# Designing a minibinder against a clover CC-NBS-LRR protein

The target is a CC-NBS-LRR disease resistance protein from Trifolium medium, or possibly one domain of it.

Target sequence: MLKHLHIKDIPGILTLQWIEGAAETLETLTIYDLPNLQTLPECLITMTRLKRLDIVGCHQLLNLPSDIHLLADLEYLVINECPELCRKCDPQSGEYWPMIAHIKTVLIGEPRGQDEE

Starting design, a 93-residue minibinder: MVEEIIKEIIEKIKNGELDISYYENEKGEIYLRIGKGKSKEEYKKFINEIFKKIPQDKILEFFKKLIKKLKENDLYKKYIDKGYGLEIYLAFD

Modelled complex:
Amino acid sequence: MLKHLHIKDIPGILTLQWIEGAAETLETLTIYDLPNLQTLPECLITMTRLKRLDIVGCHQLLNLPSDIHLLADLEYLVINECPELCRKCDPQSGEYWPMIAHIKTVLIGEPRGQDEE
Amino acid sequence: MVEEIIKEIIEKIKNGELDISYYENEKGEIYLRIGKGKSKEEYKKFINEIFKKIPQDKILEFFKKLIKKLKENDLYKKYIDKGYGLEIYLAFD
């Protein structure tokens, strides 16, 4: 049973639909630097055991699934180096904040260029 | 198709054309690196060519079968280092 999956730097991965075979058992999903990934899998919301989700450096990801709040056991969410997702998940102005605000630990990265001075 | 790709990978490992690192920790978490570790660019090119051949819906099956074949061929004993390569961390229980 697959419990933890970390994927980094594989341009040939275009979707994550193939994770569906492990959705019931997965406790950790961390995806780093997947340059051609444009969508998260629909089965993500069925990952009821998922405790940690890290999305880092996936520049073409624009959206979170609308039902992500159904992941009641999710304790840790990291979104960094994903320009659109970071903007949309911003605690002050992001349209996605209401659906992730319940998660115990949410780390949203800074938009690029804000610290230029 | 997946089986053919795996057979090619296994043969290349056996004849020294591919380097593989495999480590399974006490929790059953698997660190797998497959590739020629001379440069990050060469490794990325090789991995990208492999994944072009694998249907997107068969990627999980590919990893499961590859790990099985590595164990069957007694190729899983090499120490994992942090050199260049595909970085996948799989934990089965």
């Amino acid at each position: 049973m697959l419990k933890h999956l970390h994927i980094k730097d594989i341009p040939g991965i275009l979707t994550l639909q193939w994770i569906e075979g492990a959705a019931e058992t997965l406790e950790t999903l961390t995806i780093y630097d997947l340059p051609n990934l444009q969508t998260l899998p629909e089965c993500l919301i069925t990952m009821t055991r998922l405790k940690r989700l890290d999305i880092v450096g996936c520049h073409q990801l624009l959206n979170l699934p609308s039902d992500i709040h159904l992941l009641a056991d999710l304790e840790y969410l990291v979104i960094n180096e994903c320009p659109e997702l970071c903007r949309k998940c911003d605690p002050q102005s992001g349209e996605y904040w209401p659906m992730i605000a319940h998660i115990k630990t949410v780390l949203i990265g800074e938009p690029r260029g804000q610290d230029e001075e | 198709m997946v089986e053919e790709i795996i057979k090619e990978i296994i043969e290349k490992i056996k004849n020294g054309e591919l380097d593989i690192s495999y480590y399974e920790n006490e929790k059953g978490e698997i660190y797998l690196r497959i590739g020629k570790g001379k440069s990050k660019e060469e490794y990325k090119k090789f991995i990208n060519e492999i994944f072009k051949k694998i249907p997107q819906d068969k990627i999980l099956e590919f990893f499961k079968k590859l790990i099985k074949k590595l164990k069957e061929n007694d190729l899983y004993k090499k120490y994992i280092d942090k050199g260049y390569g595909l970085e996948i961390y799989l934990a089965f229980d």

The site lies at the beginning of the target chain: Met1 and Leu2, a strand from Lys3 to Lys8, a loop from Asp9 to Thr15, and Trp18 in a helix. Every structure and outcome here comes from computer prediction, not from an assay. Each round mutates the running best, initially the starting design, and is compared with it.

## Helices 2 and 3 and their connecting loop

Round 1. Binder Asn48 hydrogen-bonds to the backbone of target Gly12, while Leu60 grazes target Leu2, Trp18 and Ala22. Can aspartate in place of Asn48, with asparagine in place of Leu60, be regarded as beneficial?

Result: No, the pair is predicted to be detrimental and is dropped. No reliable pose emerges. Aspartate lacks asparagine's hydrogen-bond donor, and position 60 turns polar beside hydrophobic residues; either could be responsible.

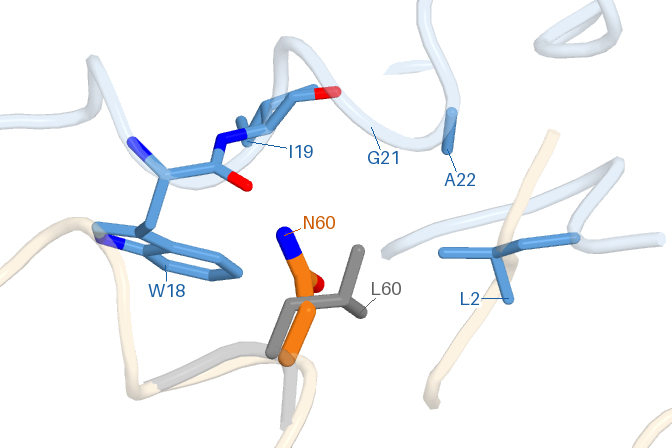
Asparagine in place of Leu60, overlaid on the earlier pose near target Leu2, Trp18 and Ala22, with the old side chain gray, the new one orange and target residues blue. Throughout, dashed lines are the polar contacts of just the one model drawn; the description keeps to bonds found in a majority of the models.

Round 2. Binder Glu41 has no steady target contact, and Asp57 brushes target Trp18. Does lysine in place of Glu41, with glutamate in place of Asp57, make the binder stick better?

Result: Yes, predicted binding improves, and both mutations are carried forward. Their own contacts are unchanged, suggesting an indirect effect. Binder Ile47 replaces Ile88 against target Ile10, and Leu60 settles onto target Trp18.

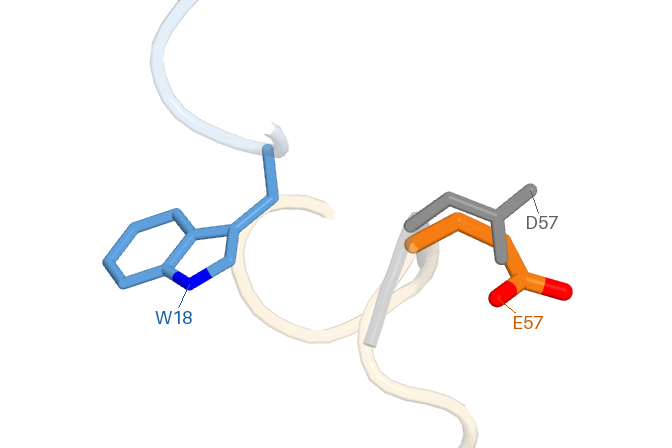
Glutamate in place of Asp57, beside target Trp18.

Round 3. Binder Asn48 now only skims target Pro11 and Gly12. Gln56 hydrogen-bonds to the backbone of target Gly12, Leu14 and Thr15 and rests against Leu14. With histidine in place of Asn48 and leucine in place of Gln56, do we lose affinity?

Result: Yes, predicted affinity falls, and the running best stands. The variant cannot be placed confidently. Leucine's side chain cannot form glutamine's hydrogen bonds, a plausible cause, though histidine may contribute.

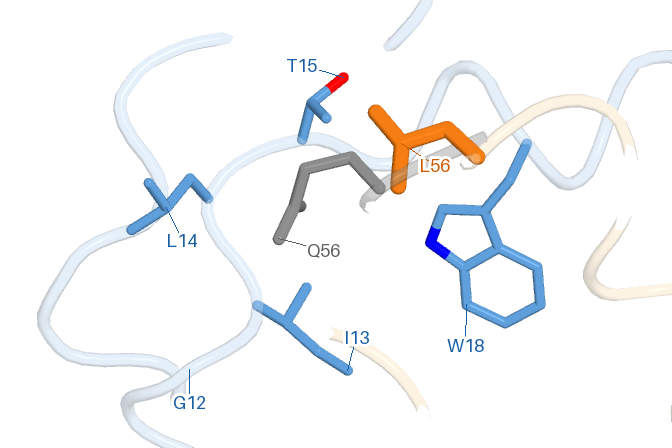
Leucine in place of Gln56, with target Gly12, Leu14 and Thr15.

## Strand 3 and the neighbouring helices

Round 4. Binder Phe63 lightly touches target Ile10. Ala91, in strand 3, makes backbone hydrogen bonds with target Lys3 and His4 and packs against His4. Is tyrosine in place of Phe63, with proline in place of Ala91, beneficial?

Result: No, the pair is predicted to be highly detrimental and is discarded. There is no dependable pose. Proline lacks a backbone NH and probably disrupts strand pairing, but this round cannot separate its effect from tyrosine's.

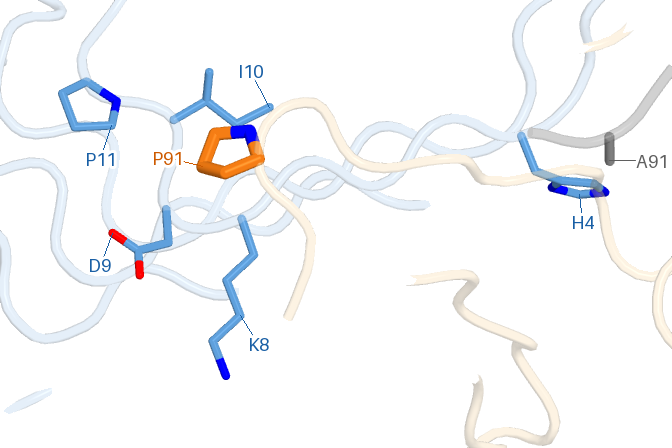
Proline in place of Ala91, overlaid on the earlier pose, with target His4 and Lys8 to Pro11.

Round 5. Binder Leu86 lies against target Ile10. Asp93 makes a backbone hydrogen bond with target Met1, and both packs and forms a salt bridge with target Lys3. Does methionine in place of Leu86, with asparagine in place of Asp93, improve binding?

Result: Yes, modelled binding improves, and both join the running best. Met86 keeps the Ile10 contact, while Asn93 only grazes Met1 and Lys3. Binder Phe63 gains packing on target Ile10 and Glu87 on His6, while Ile47 leaves Ile10 and Phe51 leaves Ile13. Flexible methionine may let this patch repack, and the salt bridge appears dispensable.

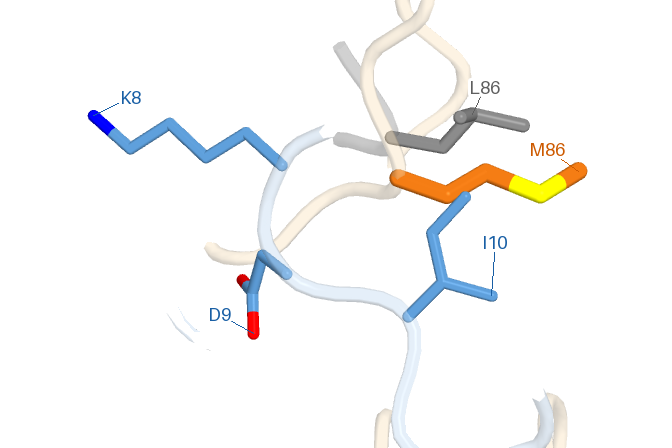
Methionine in place of Leu86, near target Lys8, Asp9 and Ile10.

Round 6. Binder Ile59, in helix 3, leans on target Trp18. With valine in place of Ile59, do we lose affinity?

Result: No, predicted affinity is about the same, so isoleucine stays. Valine reaches both Trp18 and Ile13 of the target, suggesting that a smaller branched hydrophobic side chain suffices.

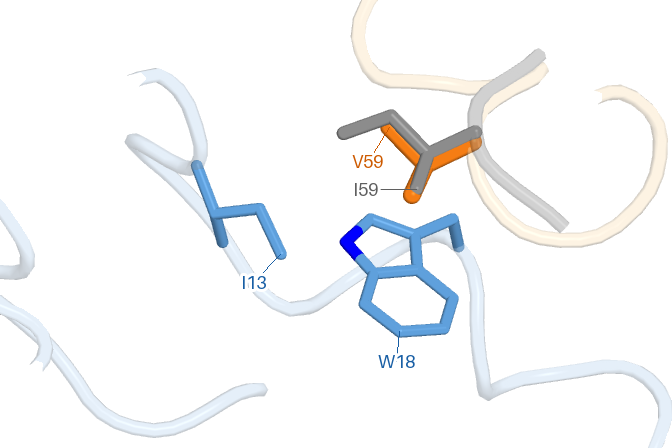
Valine in place of Ile59, with target Ile13 and Trp18.

Round 7. Binder Lys36, in a loop, makes no lasting target contact. Glu87 packs against target His6 and Lys8 and pairs with the Lys8 backbone. Is phenylalanine in place of Lys36, with proline in place of Glu87, beneficial?

Result: No, the prediction is far worse, and neither is kept. Phe36 makes no steady contact either, while Pro87 loses the backbone bond and barely reaches Lys8. Binder Tyr43 also loses its hydrogen bond to the backbone of target Asp9. Broken strand pairing is the likeliest explanation.

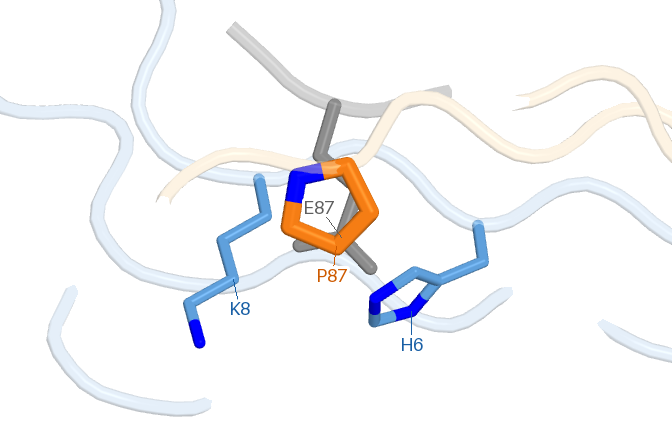
Proline in place of Glu87, opposite target His6 and Lys8.

Round 8. Binder Met86 covers target Ile10, and Glu87 engages target His6 and Lys8. Does glutamine in place of both Met86 and Glu87 make the binder stick better?

Result: No, predicted binding worsens, and the running best is unchanged. Gln86 leaves Ile10 and just brushes Lys8, and Gln87 retains only the backbone bond. A new salt bridge from binder Lys44 to target Asp9 does not compensate. Losing hydrophobic cover on Ile10, or negative charge near Lys8, could explain the decline.

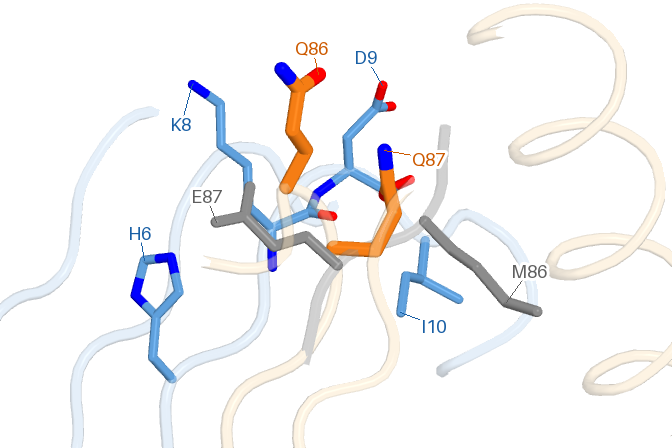
Glutamine in place of Met86 and Glu87, with target His6, Lys8 and Ile10.

Round 9. Binder Asn48 skims target Pro11, and Ala91 pairs with target Lys3 and His4. With serine in place of both Asn48 and Ala91, do we lose affinity?

Result: Yes, computed affinity falls, so both are dropped. Ser91 preserves alanine's contacts, Ser48 has no steady ones, and binder Glu87 stops packing on target His6. These small shifts do not reveal which serine is responsible.

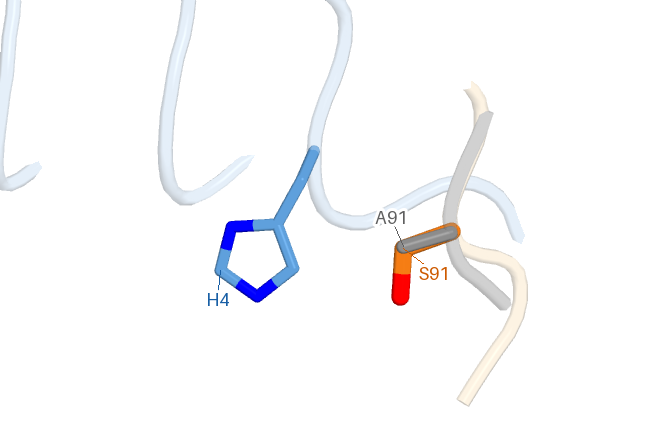
Serine in place of Ala91, beside target His4.

Round 10. Binder Tyr89 packs against target His6 and shares backbone hydrogen bonding with it. Can tryptophan in place of Tyr89 be regarded as beneficial?

Result: No, it is predicted to be detrimental, and tyrosine stays. Trp89 keeps both interactions, but packing is lost between binder Glu87 and target His6, Ile88 and target Leu5, and Phe92 and target Met1. The larger ring may unsettle its neighbours along the strand.

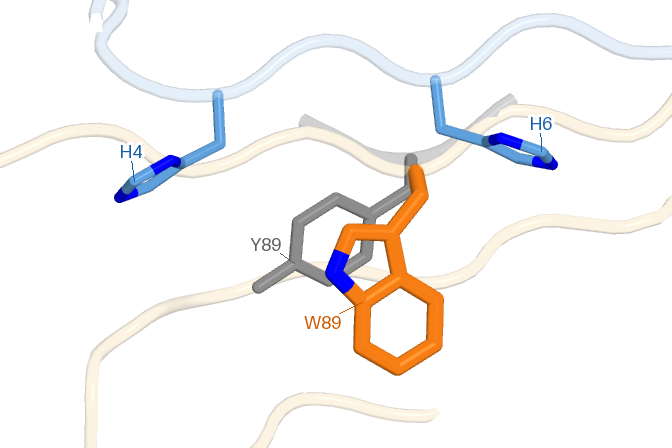
Tryptophan in place of Tyr89, with target His4 and His6.

## Around helix 3 and the binder's C-terminal end

Round 11. Binder Glu57 brushes target Trp18, and Phe63 sits against target Ile10. Does methionine in place of Glu57, with arginine in place of Phe63, improve binding?

Result: No, predicted binding is much worse, and the pair is discarded. No convincing pose is found. A charge introduced beside hydrophobic Ile10 is the likelier cause, although methionine is not tested alone.

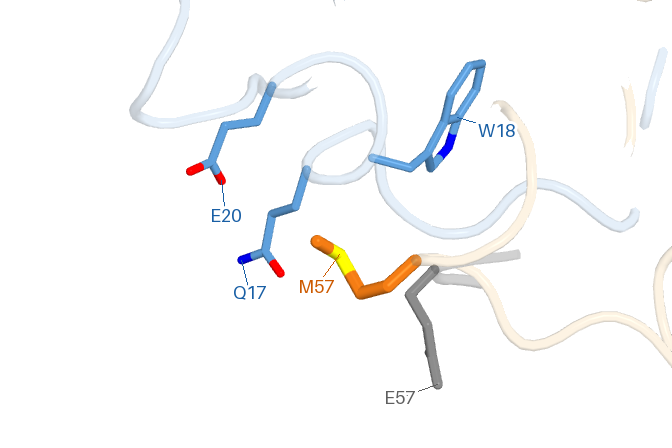
Methionine in place of Glu57, near target Gln17, Trp18 and Glu20.

Round 12. Binder Lys64, in helix 3, has no steady contact with the target. With leucine in place of Lys64, do we lose affinity?

Result: No, we gain predicted affinity, and Leu64 enters the running best. It makes no steady contact itself, but binder Ile59 now reaches target Ile13, and Glu87 hydrogen-bonds to target His6. Leucine may steady helix 3, though the contacts do not establish this.

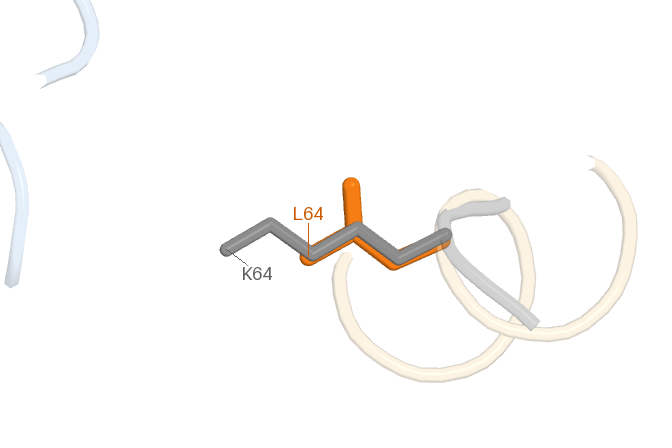
Leucine in place of Lys64, with no target residue close enough to draw.

Round 13. Binder Glu3, in helix 1, holds no target contact, while Leu90 packs against target Leu2. Is aspartate in place of Glu3, with methionine in place of Leu90, beneficial?

Result: No, the pair is predicted to be detrimental and is dropped. Asp3 stays out of contact and Met90 still meets Leu2, so the contacts leave the loss unexplained.

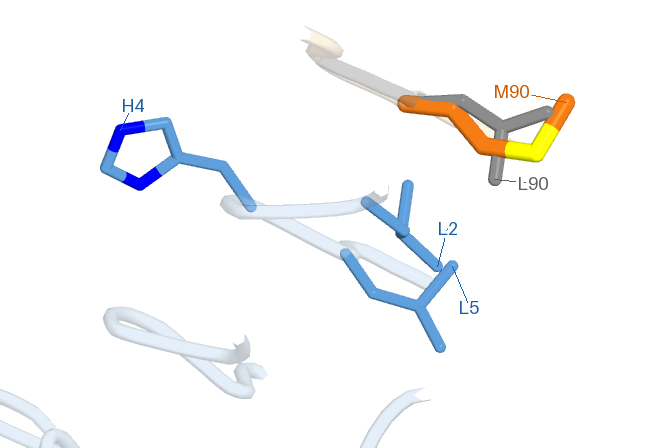
Methionine in place of Leu90, with target Leu2, His4 and Leu5.

Round 14. Binder Phe63 rests on target Ile10. Does tyrosine in place of Phe63, on its own, make the binder stick better?

Result: No, modelled binding is far worse, and phenylalanine stays. Tyr63 still meets Ile10, but binder Ile59 loses target Ile13 and Glu87 loses its packing on His6. The Lys44 salt bridge to target Asp9 reappears without rescuing the design. A hydroxyl is probably costly in this hydrophobic spot, which fits the arginine variant and means proline need not explain all of round 4.

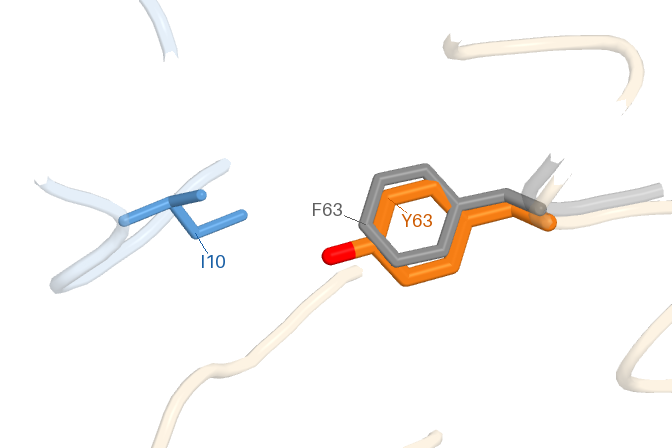
Tyrosine in place of Phe63, against target Ile10.

Round 15. Binder Glu87 engages target His6 and Lys8, Ala91 pairs with target Lys3 and His4, and Phe92 covers target Met1 and Leu2. With tryptophan in place of Glu87, leucine in place of Ala91 and tyrosine in place of Phe92, do we lose affinity?

Result: Yes, predicted affinity falls, and none is kept. The backbone bonds survive, Leu91 adds packing on Lys3, and Tyr92 keeps phenylalanine's contacts. Trp87, however, loses both the hydrogen bond and the packing with His6, which may account for the drop.

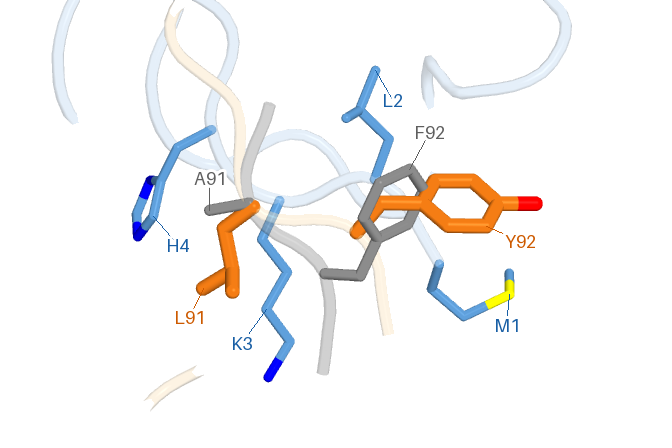
Leucine in place of Ala91 and tyrosine in place of Phe92, along target Met1 to His4.

## The periphery of the interface

Round 16. Binder Ile5 (helix 1), Tyr22 (strand 1) and Lys44 (helix 2) all lack steady target contacts. Are valine in place of Ile5, phenylalanine in place of Tyr22 and arginine in place of Lys44 together beneficial?

Result: Yes, they are predicted to be beneficial, and all three are carried forward. None gains a steady contact, so the interface does not explain the improvement, and no single mutation can be credited.

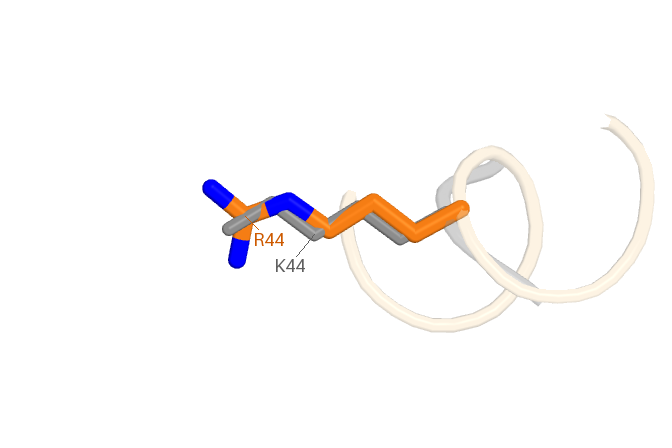
Arginine in place of Lys44, with no target residue within drawing range.

Round 17. Binder Tyr23 (strand 1) and Ile30 (strand 2) have no lasting contact with the target. Does arginine in place of Tyr23, with valine in place of Ile30, improve binding?

Result: No, predicted binding stays roughly where it was, and the running best stands. Both new side chains also remain off the interface, probably explaining the tolerance.

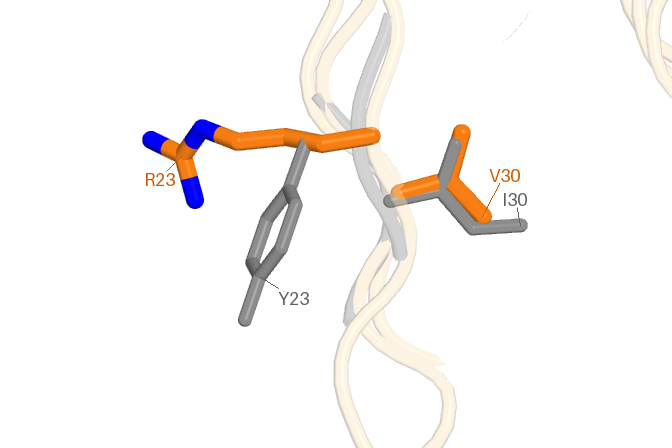
Arginine in place of Tyr23 and valine in place of Ile30, with no target residue near enough to show.

Round 18. Neither binder Glu3 nor Ile80, in a loop, steadily touches the target. With aspartate in place of Glu3 and phenylalanine in place of Ile80, do we lose affinity?

Result: No, computed affinity holds, though neither mutation is adopted. Neither gains a contact. Tolerance of Asp3 here points toward Met90 as the problem in round 13, without proving it.

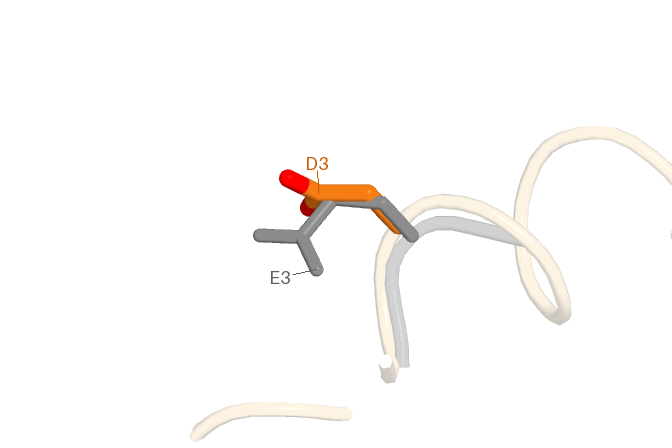
Aspartate in place of Glu3, with no target residue close enough to draw.

Round 19. Binder Glu57 grazes target Trp18. Can aspartate in place of Glu57, restoring the starting residue, be regarded as beneficial?

Result: No, it is predicted to be inconsequential, and glutamate stays. Asp57 grazes Trp18 in the same way. This hints that Lys41 mattered more in round 2, although the surrounding design has since changed.

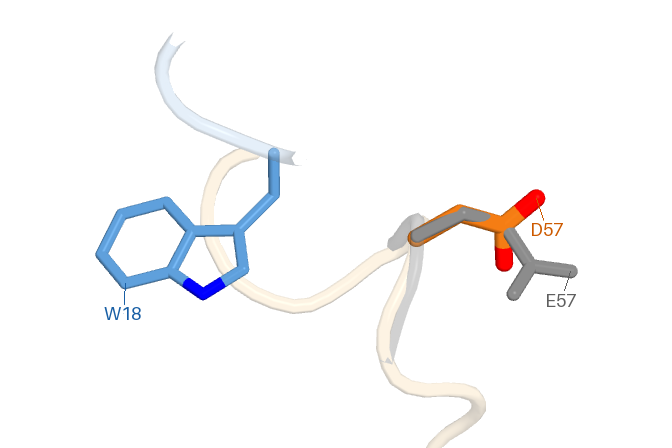
Aspartate in place of Glu57, beside target Trp18.

## What this target wants from a binder

The overall best is the design from round 16. It carries Val5, Phe22, Lys41, Arg44, Glu57, Leu64, Met86 and Asn93, and is predicted to bind far better than the start, with a confidently modelled interface.

Final sequence: MVEEVIKEIIEKIKNGELDISFYENEKGEIYLRIGKGKSKKEYRKFINEIFKKIPQEKILEFFLKLIKKLKENDLYKKYIDKGYGMEIYLAFN

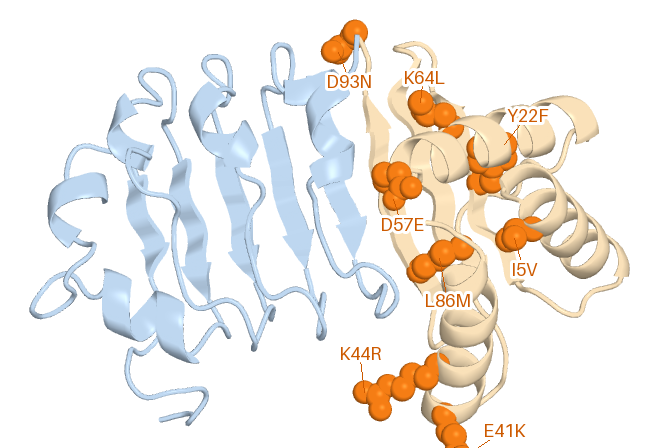
The final complex, with the target pale blue, the binder pale orange and side chains that differ from the start as orange spheres.

The predictions favor a binder strand that pairs with the target's, backbone to backbone, through positions 87, 89 and 91. The preferred side chains are glutamate at 87 facing target His6 and Lys8, tyrosine at 89 against His6, and alanine at 91 against His4.

They also favor hydrophobic cover alongside that strand. Binder Leu90 and Phe92 meet target Leu2, Phe51 and Met86 meet Ile10, and Ile47 meets Pro11. Ile59, for which valine also serves, and Leu60 meet target Trp18. Position 63, near target Ile10, does best as phenylalanine. Hydrogen bonds from binder Gln56 and Tyr43 hold the exposed backbone of the target's loop. Positions without direct contact count too, as Leu64 shows.

The predictions argue against tyrosine at 63 and tryptophan at 89, each tested alone. Less certainly, because the mutations come in combination, they discourage proline in the pairing strand, charge at 63, polar residues at 60 or 86, methionine at 90, and replacing Asn48, Gln56 or Glu87.